Scientist: The target is a bacterial DUF3806 domain-containing protein, with this sequence: MSLKNLTIEELEEKFENFIFNIDDYLESFIDKAEEQGYNLDYSTNSLNDLENYLTKNKIDKDNDDVNDAAAYFGEVVRKNYGGNWICSLDIENNSLYYGKPVIVGHTQPKDLQLSPFDSVLIFVIRPRKNHFLKVVKNHIDPEELDLDEFPTENG

The starting minibinder is: PYVYISFGRMTPEGLLKLIAKLAERLEKLAAAASDGDEDAAEEIDIIEDLIEQAEDQYILYRYYEENQ

In silico complex, binder last:
Amino acid sequence: MSLKNLTIEELEEKFENFIFNIDDYLESFIDKAEEQGYNLDYSTNSLNDLENYLTKNKIDKDNDDVNDAAAYFGEVVRKNYGGNWICSLDIENNSLYYGKPVIVGHTQPKDLQLSPFDSVLIFVIRPRKNHFLKVVKNHIDPEELDLDEFPTENG
Amino acid sequence: PYVYISFGRMTPEGLLKLIAKLAERLEKLAAAASDGDEDAAEEIDIIEDLIEQAEDQYILYRYYEENQ
């Protein structure tokens, strides 16, 4: 279902349900992964175990585990770098993320959104080693490039 | 001037332009690395990772257009 067809009130209700249940989702997900020998301890290094879990169990975009993995990735960012979950409602500047839970406040600028759900979607569509660590690196310690005349805000 | 790359705020057109510029730099770095420049070889990995992340963002645009 397209999130753009929902009212802002409906999106906020979905977000509130996500936040209300997130600890239960994480507990169940982490327990499943630990039964298979993966150590999901919320450290940034555990993102390697997250990747290995998703690959070993052949999780695809239609598997409910993608939602739990996104919650886990977002909590790793929040616990290690700060910030908060919000419902993304800025359709003008973050249209891809609209209606989804995102992390803000984890880096500068403070309104830069990290979308754990889209990060997991990309990983399961085309898995690459260190994907989640590279997403974190780009947000927390971005490369400085001399790209004169390149437009950085909708160029 | 140095640029902080925020893939999440870029349009599809902006992402393609960024990829093109990164690919140009990659070509020059490949030539330097072939001549034994170790700094160029290390920068190649950085540029390739940035291209991959820009491509990931572009894939998301395509995915949502095709899977509404």
């Amino acid at each position: 279902m397209s999130l753009k067809n929902l009212t802002i009130e409906e999106l906020e209700e979905k977000f509130e349900n996500f936040i209300f249940n997130i600890d239960d989702y994480l507990e169940s997900f982490i327990d499943k992964a630990e039964e298979q020998g993966y150590n999901l301890d919320y450290s940034t290094n555990s993102l390697n175990d997250l990747e290995n879990y998703l690959t070993k169990n052949k999780i695809d975009k239609d598997n409910d585990d993608v939602n739990d993995a996104a919650a886990y990735f977002g909590e790793v960012v929040r616990k290690n770098y700060g910030g908060n979950w919000i419902c993304s409602l800025d359709i003008e500047n973050n249209s891809l993320y609209y209606g989804k839970p995102v992390i803000v406040g984890h880096t500068q600028p403070k309104d830069l959104q990290l979308s754990p759900f889209d990060s997991v979607l990309i990983f399961v569509i085309r898995p690459r080693k260190n994907h989640f660590l590279k997403v974190v690196k780009n947000h927390i310690d971005p490369e400085e490039l001399d790209l004169d005349e390149f437009p950085t805000e909708n160029g | 001037p140095y640029v902080y790359i925020s893939f999440g705020r870029m349009t599809p057109e902006g992402l393609l332009k960024l990829i093109a510029k990164l690919a140009e730099r990659l070509e020059k770095l490949a030539a330097a690395a072939s001549d034994g420049d170790e700094d160029a070889a290390e920068e190649i990995d950085i540029i390739e990772d940035l291209i991959e992340q820009a491509e990931d963002q572009y894939i998301l645009y395509r995915y949502y257009e095709e899977n509404q």

Colleague: All structures and effects here are computed, not measured in experiments.

Scientist: What happens with R9A and Q68M?

Colleague: They are expected to reduce affinity sharply. The binder's loop residue Arg9 forms a salt bridge with the target's Asp111, which alanine cannot make, and the binder's first residues lose their grip on target Leu145, Leu147 and Asp148. Binder position 68 only grazes the target either way, so losing Arg9 is the likelier cause.

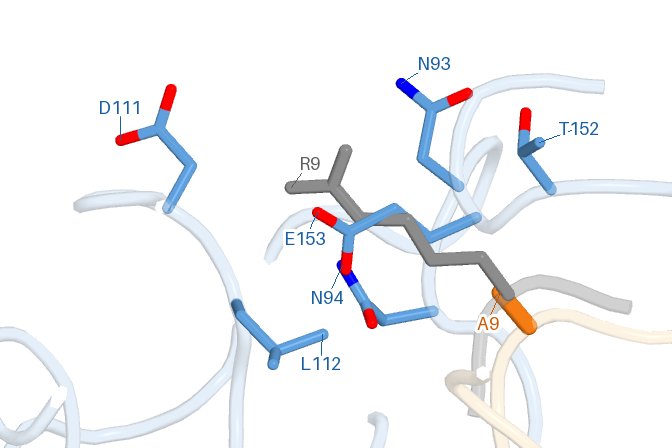
R9A near target Asn93, Asn94 and Asp111, with the old side chain gray, the new one orange and target residues blue. Dashes in these pictures mark polar contacts in a single prediction; a bond that most other predictions lack is treated as absent in the text.

Scientist: And P1Y with Y64F?

Colleague: Here too, a large reduction in affinity is expected. Binder Pro1 rests on target Asp148, while Tyr64, in the binder's second helix, hydrogen-bonds to target Lys100 and Asp118. Phenylalanine lacks that hydroxyl, but the mutant has no reliable placement, so neither change can be singled out.

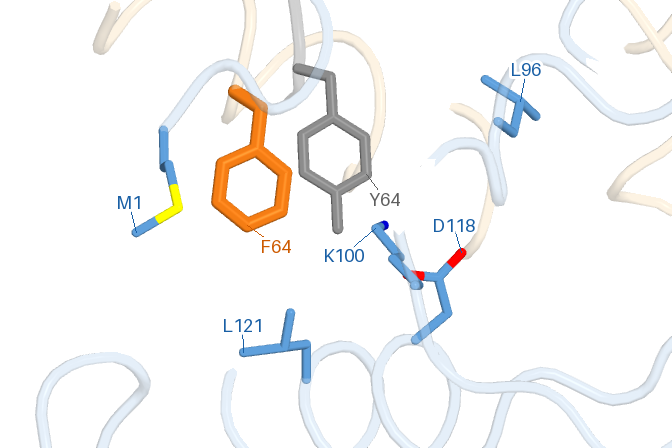
Y64F with target Leu96, Lys100 and Asp118.

Scientist: What about R9G and E55P?

Colleague: Affinity is expected to fall steeply. The binder loses its salt bridges from Arg9 to target Asp111 and from Glu55 to target Arg126. Pro55 still touches Arg126, but proline may also strain the second helix.

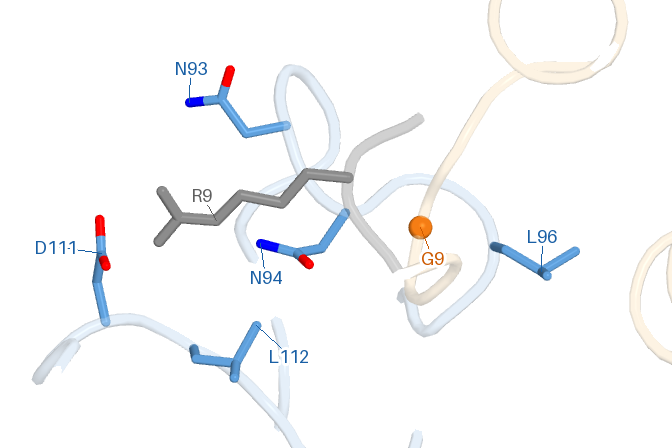
R9G with target Asn93, Asn94 and Asp111.

Scientist: How do L22Q and Y64L fare?

Colleague: They are expected to reduce affinity. Binder Leu64 keeps contact with target Leu96 but cannot hydrogen-bond, and Gln22, in the first helix, loses a faint contact with target Leu145. The binder shifts and its backbone bond to Leu145 disappears, which may matter more than either local loss.

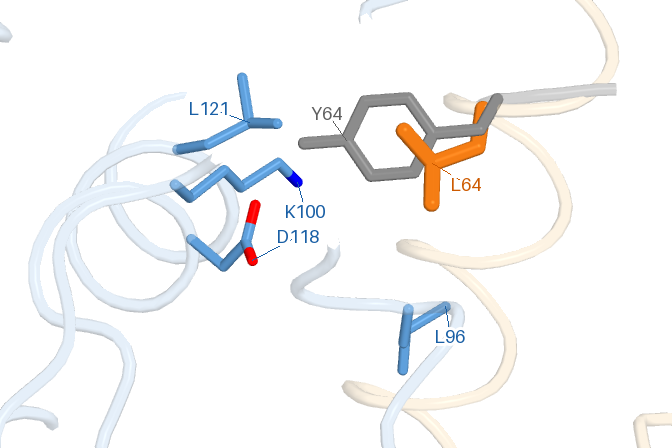
Y64L with target Leu96, Lys100 and Asp118.

Scientist: What do V3G and S6R do?

Colleague: This pair is expected to enhance affinity, and it becomes the best design so far. In the binder's opening loop, Gly3 gives up packing on target Leu147 but keeps the backbone bond to Leu145, and Pro1 gains one to Leu147. Ser6 hardly reaches target Leu112, whereas the longer Arg6 lies against it and hydrogen-bonds to the target backbone at Gln108 and Asn138. That added reach plausibly helps.

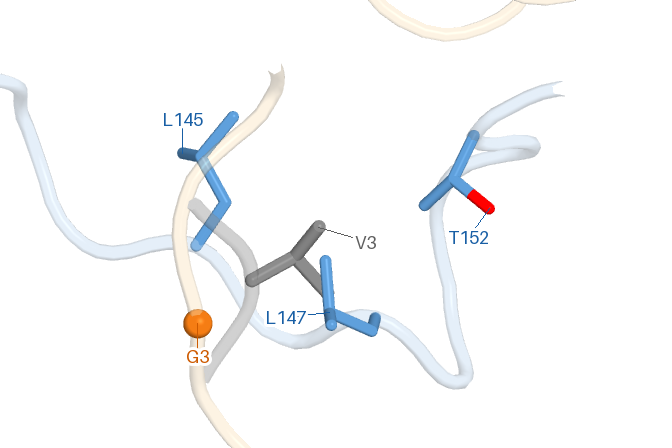
V3G with target Leu145 and Leu147.

Scientist: Building on that, what about F7M and R25E?

Colleague: Reduced affinity is expected. Arg25, in the binder's first helix, pairs with target Glu149 and lies against Phe150. Glutamate loses both contacts and may be repelled by Glu149. In the binder's loop, Met7 also lacks Phe7's packing on target Asn138.

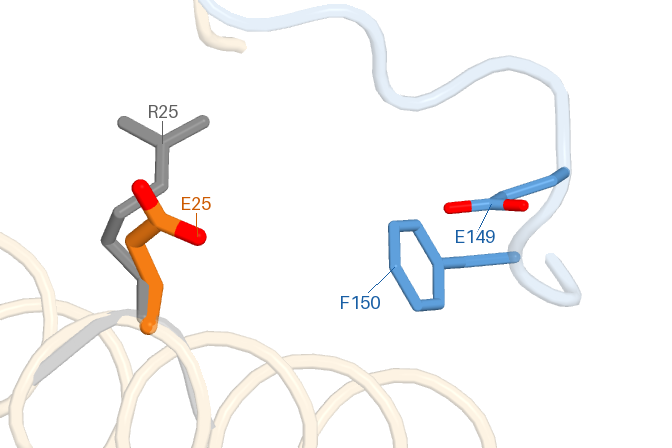
R25E with target Glu149 and Phe150.

Scientist: And P1T with L22Y?

Colleague: These are expected to reduce affinity. Binder Thr1 loses the backbone bond to target Leu147, and the bulkier Tyr22 only brushes target Phe150, where leucine packs. The binder's Arg25 also parts from target Glu149. New backbone bonds further along the target's tail apparently do not compensate.

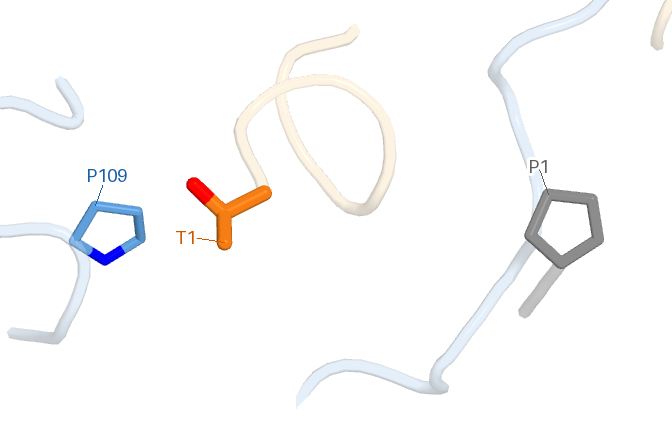
P1T with target Pro109, the old binder laid onto the new pose.

Scientist: What comes of G8E and L50H?

Colleague: They are expected to enhance affinity, and this mutant is now the best design so far. Binder Glu8 gives the loop a side chain to lay against target Tyr97. In the second helix, His50 keeps leucine's contact with target Leu145, and its polar ring adds a hydrogen bond to the backbone of Glu143. Binder Arg6 trades its bonds to the target backbone for a salt bridge with Asp111. Either change could account for the gain.

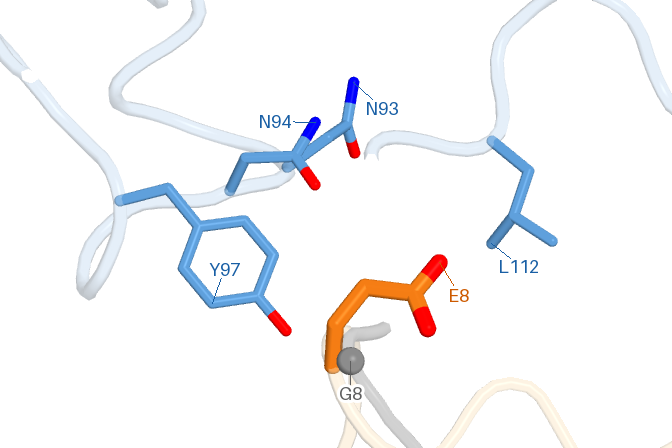
G8E with target Asn93, Asn94 and Tyr97.

Scientist: From there, what about R9Y and I59E?

Colleague: The mutant is expected to have reduced affinity. Binder Tyr9 packs on target Pro109 and Leu112 and hydrogen-bonds to Asp111, but the salt bridges from binder positions 6 and 9 to that aspartate are gone. In the second helix, Glu59 loses isoleucine's hydrophobic contact with target Ile125. Both losses could contribute.

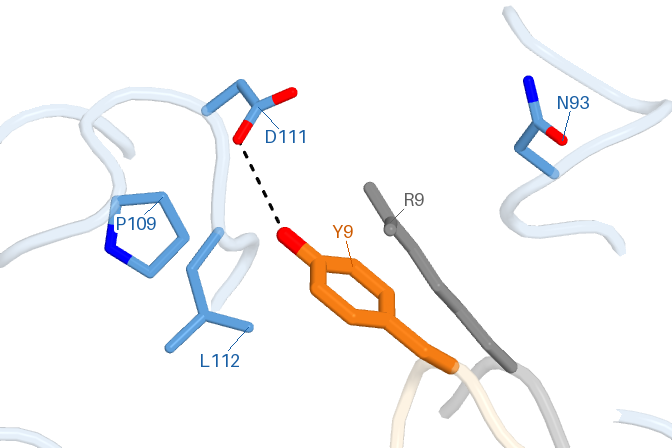
R9Y with target Pro109, Asp111 and Leu112.

Scientist: How about Y2K and Y64D?

Colleague: Affinity is expected to stay about the same, so neither is kept. Binder Lys2 holds on to target Glu144 but not Leu145 or Asp146. Binder Asp64 swaps the hydrogen bonds to target Lys100 and Asp118 for a salt bridge with target Lys4. Tyr64 therefore seems replaceable, at least when another polar contact takes over.

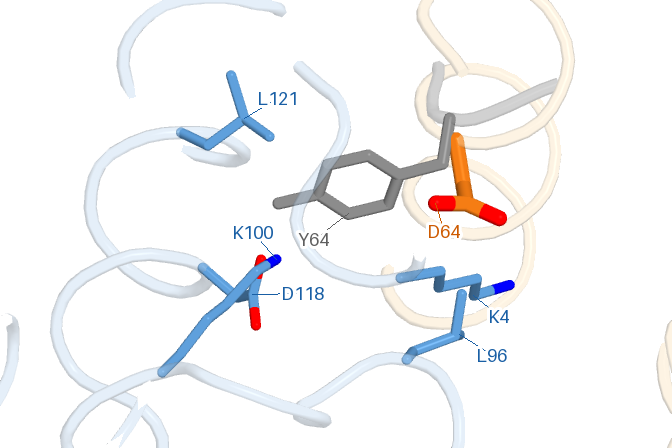
Y64D with target Lys4, Leu96, Lys100 and Asp118.

Scientist: And Y2K paired with I5P?

Colleague: Little difference in affinity is expected. Binder Lys2 only skims target Glu144, and Pro1 loses its backbone bond, but Pro5 packs on target Leu145 and Leu147 where Ile5 touches Thr152. The new hydrophobic contacts may offset the losses.

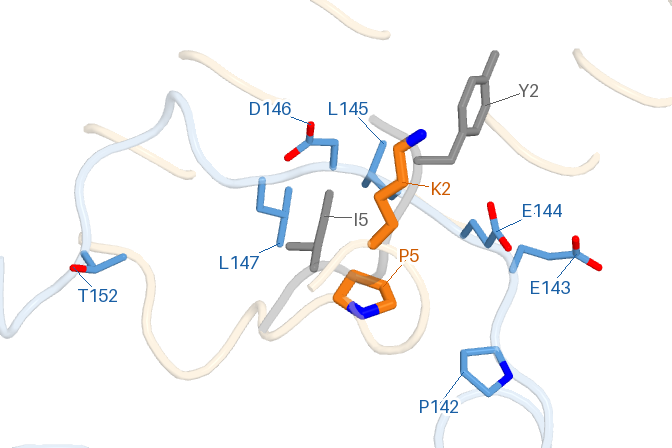
I5P and Y2K with target Glu144, Leu145, Leu147 and Thr152.

Scientist: What do P1F and I5R bring?

Colleague: An expected reduction in affinity. Binder Phe1 loses the backbone bond to target Leu147, Arg5 lies on target Pro142 instead of Thr152, and binder Tyr2 leaves the target's Glu144 to Asp146 stretch. The opening loop seems displaced from its partner segment.

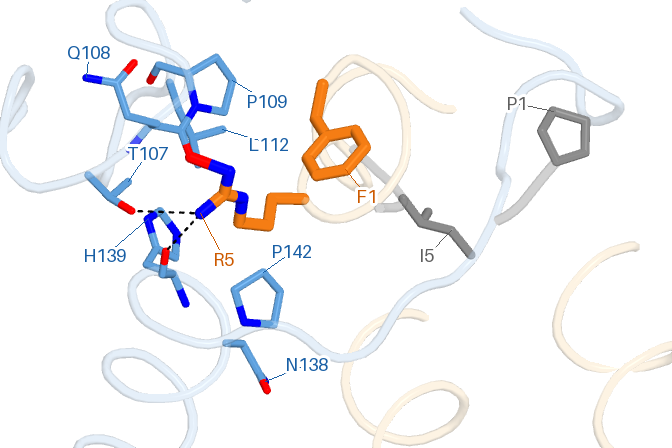
I5R and P1F with target Pro109 and Pro142, the old binder laid onto the new pose.

Scientist: What about K17N and E42H?

Colleague: They are expected to leave affinity essentially unchanged. These binder positions, one in each helix, make no lasting contact with the target before or after.

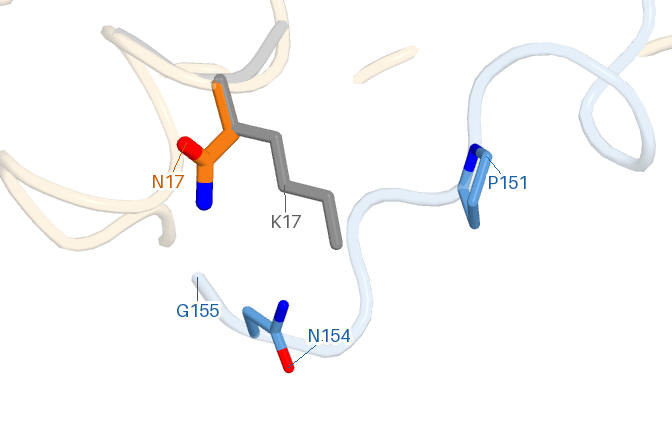
K17N with target Pro151, Asn154 and Gly155.

Scientist: And G3V with H50F?

Colleague: Expected affinity holds about level. Binder Val3 regains packing on target Leu147 and keeps the backbone bond. Binder Phe50 cannot hydrogen-bond to target Glu143, but its ring covers Glu143, Glu144 and Leu145. Packing may substitute for that bond.

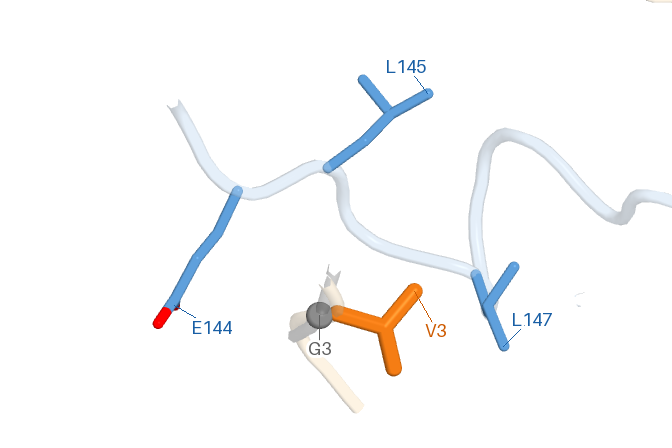
G3V with target Glu144, Leu145 and Leu147.

Scientist: How do Y2H and E52R turn out?

Colleague: No real shift in affinity is expected. Binder His2 keeps tyrosine's contacts. In the second helix, Arg52 loses glutamate's salt bridges with target Arg128 and Lys134 and sits near the like-charged Lys134, gaining a hydrogen bond to target Asn138. The contacts do not fully explain this tolerance.

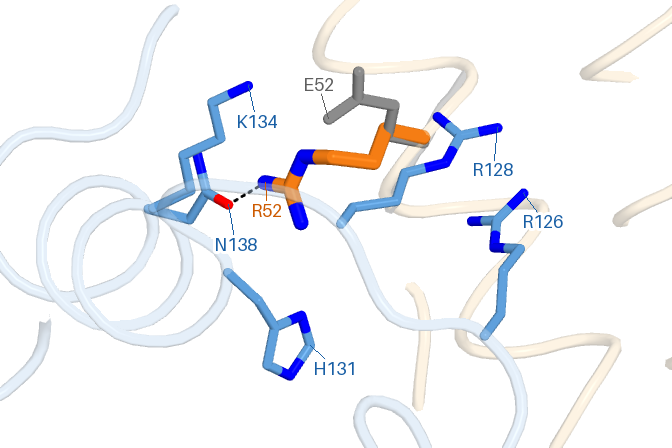
E52R with target Arg128, Lys134 and Asn138.

Scientist: And G3M with E52A?

Colleague: These are expected to preserve affinity, roughly. Binder Met3 adds packing on target Leu147 while keeping the backbone bond to Leu145. Binder Ala52 retains only its backbone bond to target Arg126, again suggesting that Glu52's salt bridges are dispensable.

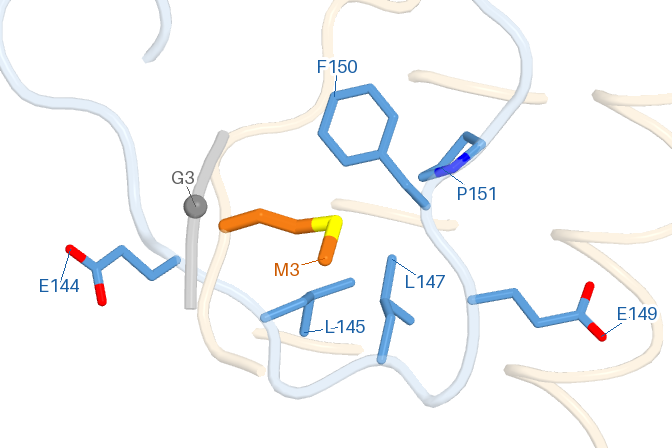
G3M with target Leu145 and Leu147.

Scientist: Which design is best overall?

Colleague: The one carrying V3G, S6R, G8E and L50H, which together are expected to enhance affinity greatly over the start, with a confidently predicted interface. Its sequence is: PYGYIRFERMTPEGLLKLIAKLAERLEKLAAAASDGDEDAAEEIDIIEDHIEQAEDQYILYRYYEENQ

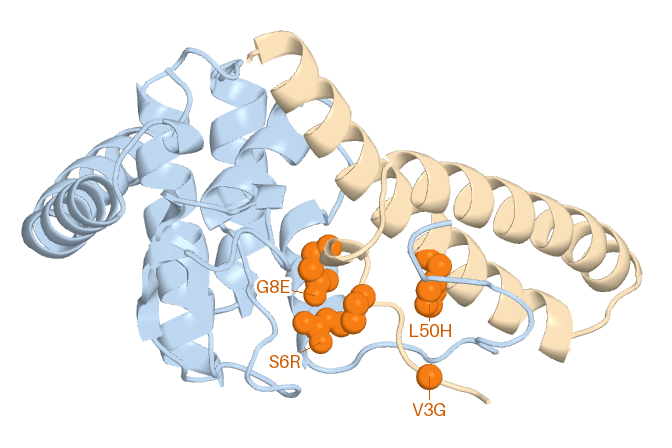
The final complex, with the target pale blue, the binder pale orange and side chains that differ from the start as orange spheres.

Scientist: So what does this target want from a binder?

Colleague: The predictions favor an opening loop whose backbone pairs with target Leu145 and Leu147, with proline at binder position 1 and glycine, valine or methionine at 3. They favor arginines at binder positions 6 and 9 facing target Asp111, and the best design lays Glu8 on target Tyr97.

In the binder's first helix, they favor Leu22 against target Phe150 and Arg25 beside Glu149. In the second, they favor histidine or phenylalanine at 50, over target Glu143 and Leu145. That helix also sets the acidic Glu55 and Asp56 against target Arg126, and Ile59, Leu60, Tyr61 and Tyr63 on the hydrophobic patch of target Leu96, Leu121, Ile122 and Ile125, though most of these go untested. Binder positions 2, 17, 42 and 52 look tolerant, and 64 seems to suit a polar partner for a target lysine.

Because the changes come in pairs, individual effects remain inferences. Still, the predictions argue against replacing the binder's Pro1, Arg9 or Leu22, putting an acid at 25 or 59, or placing proline within the second helix.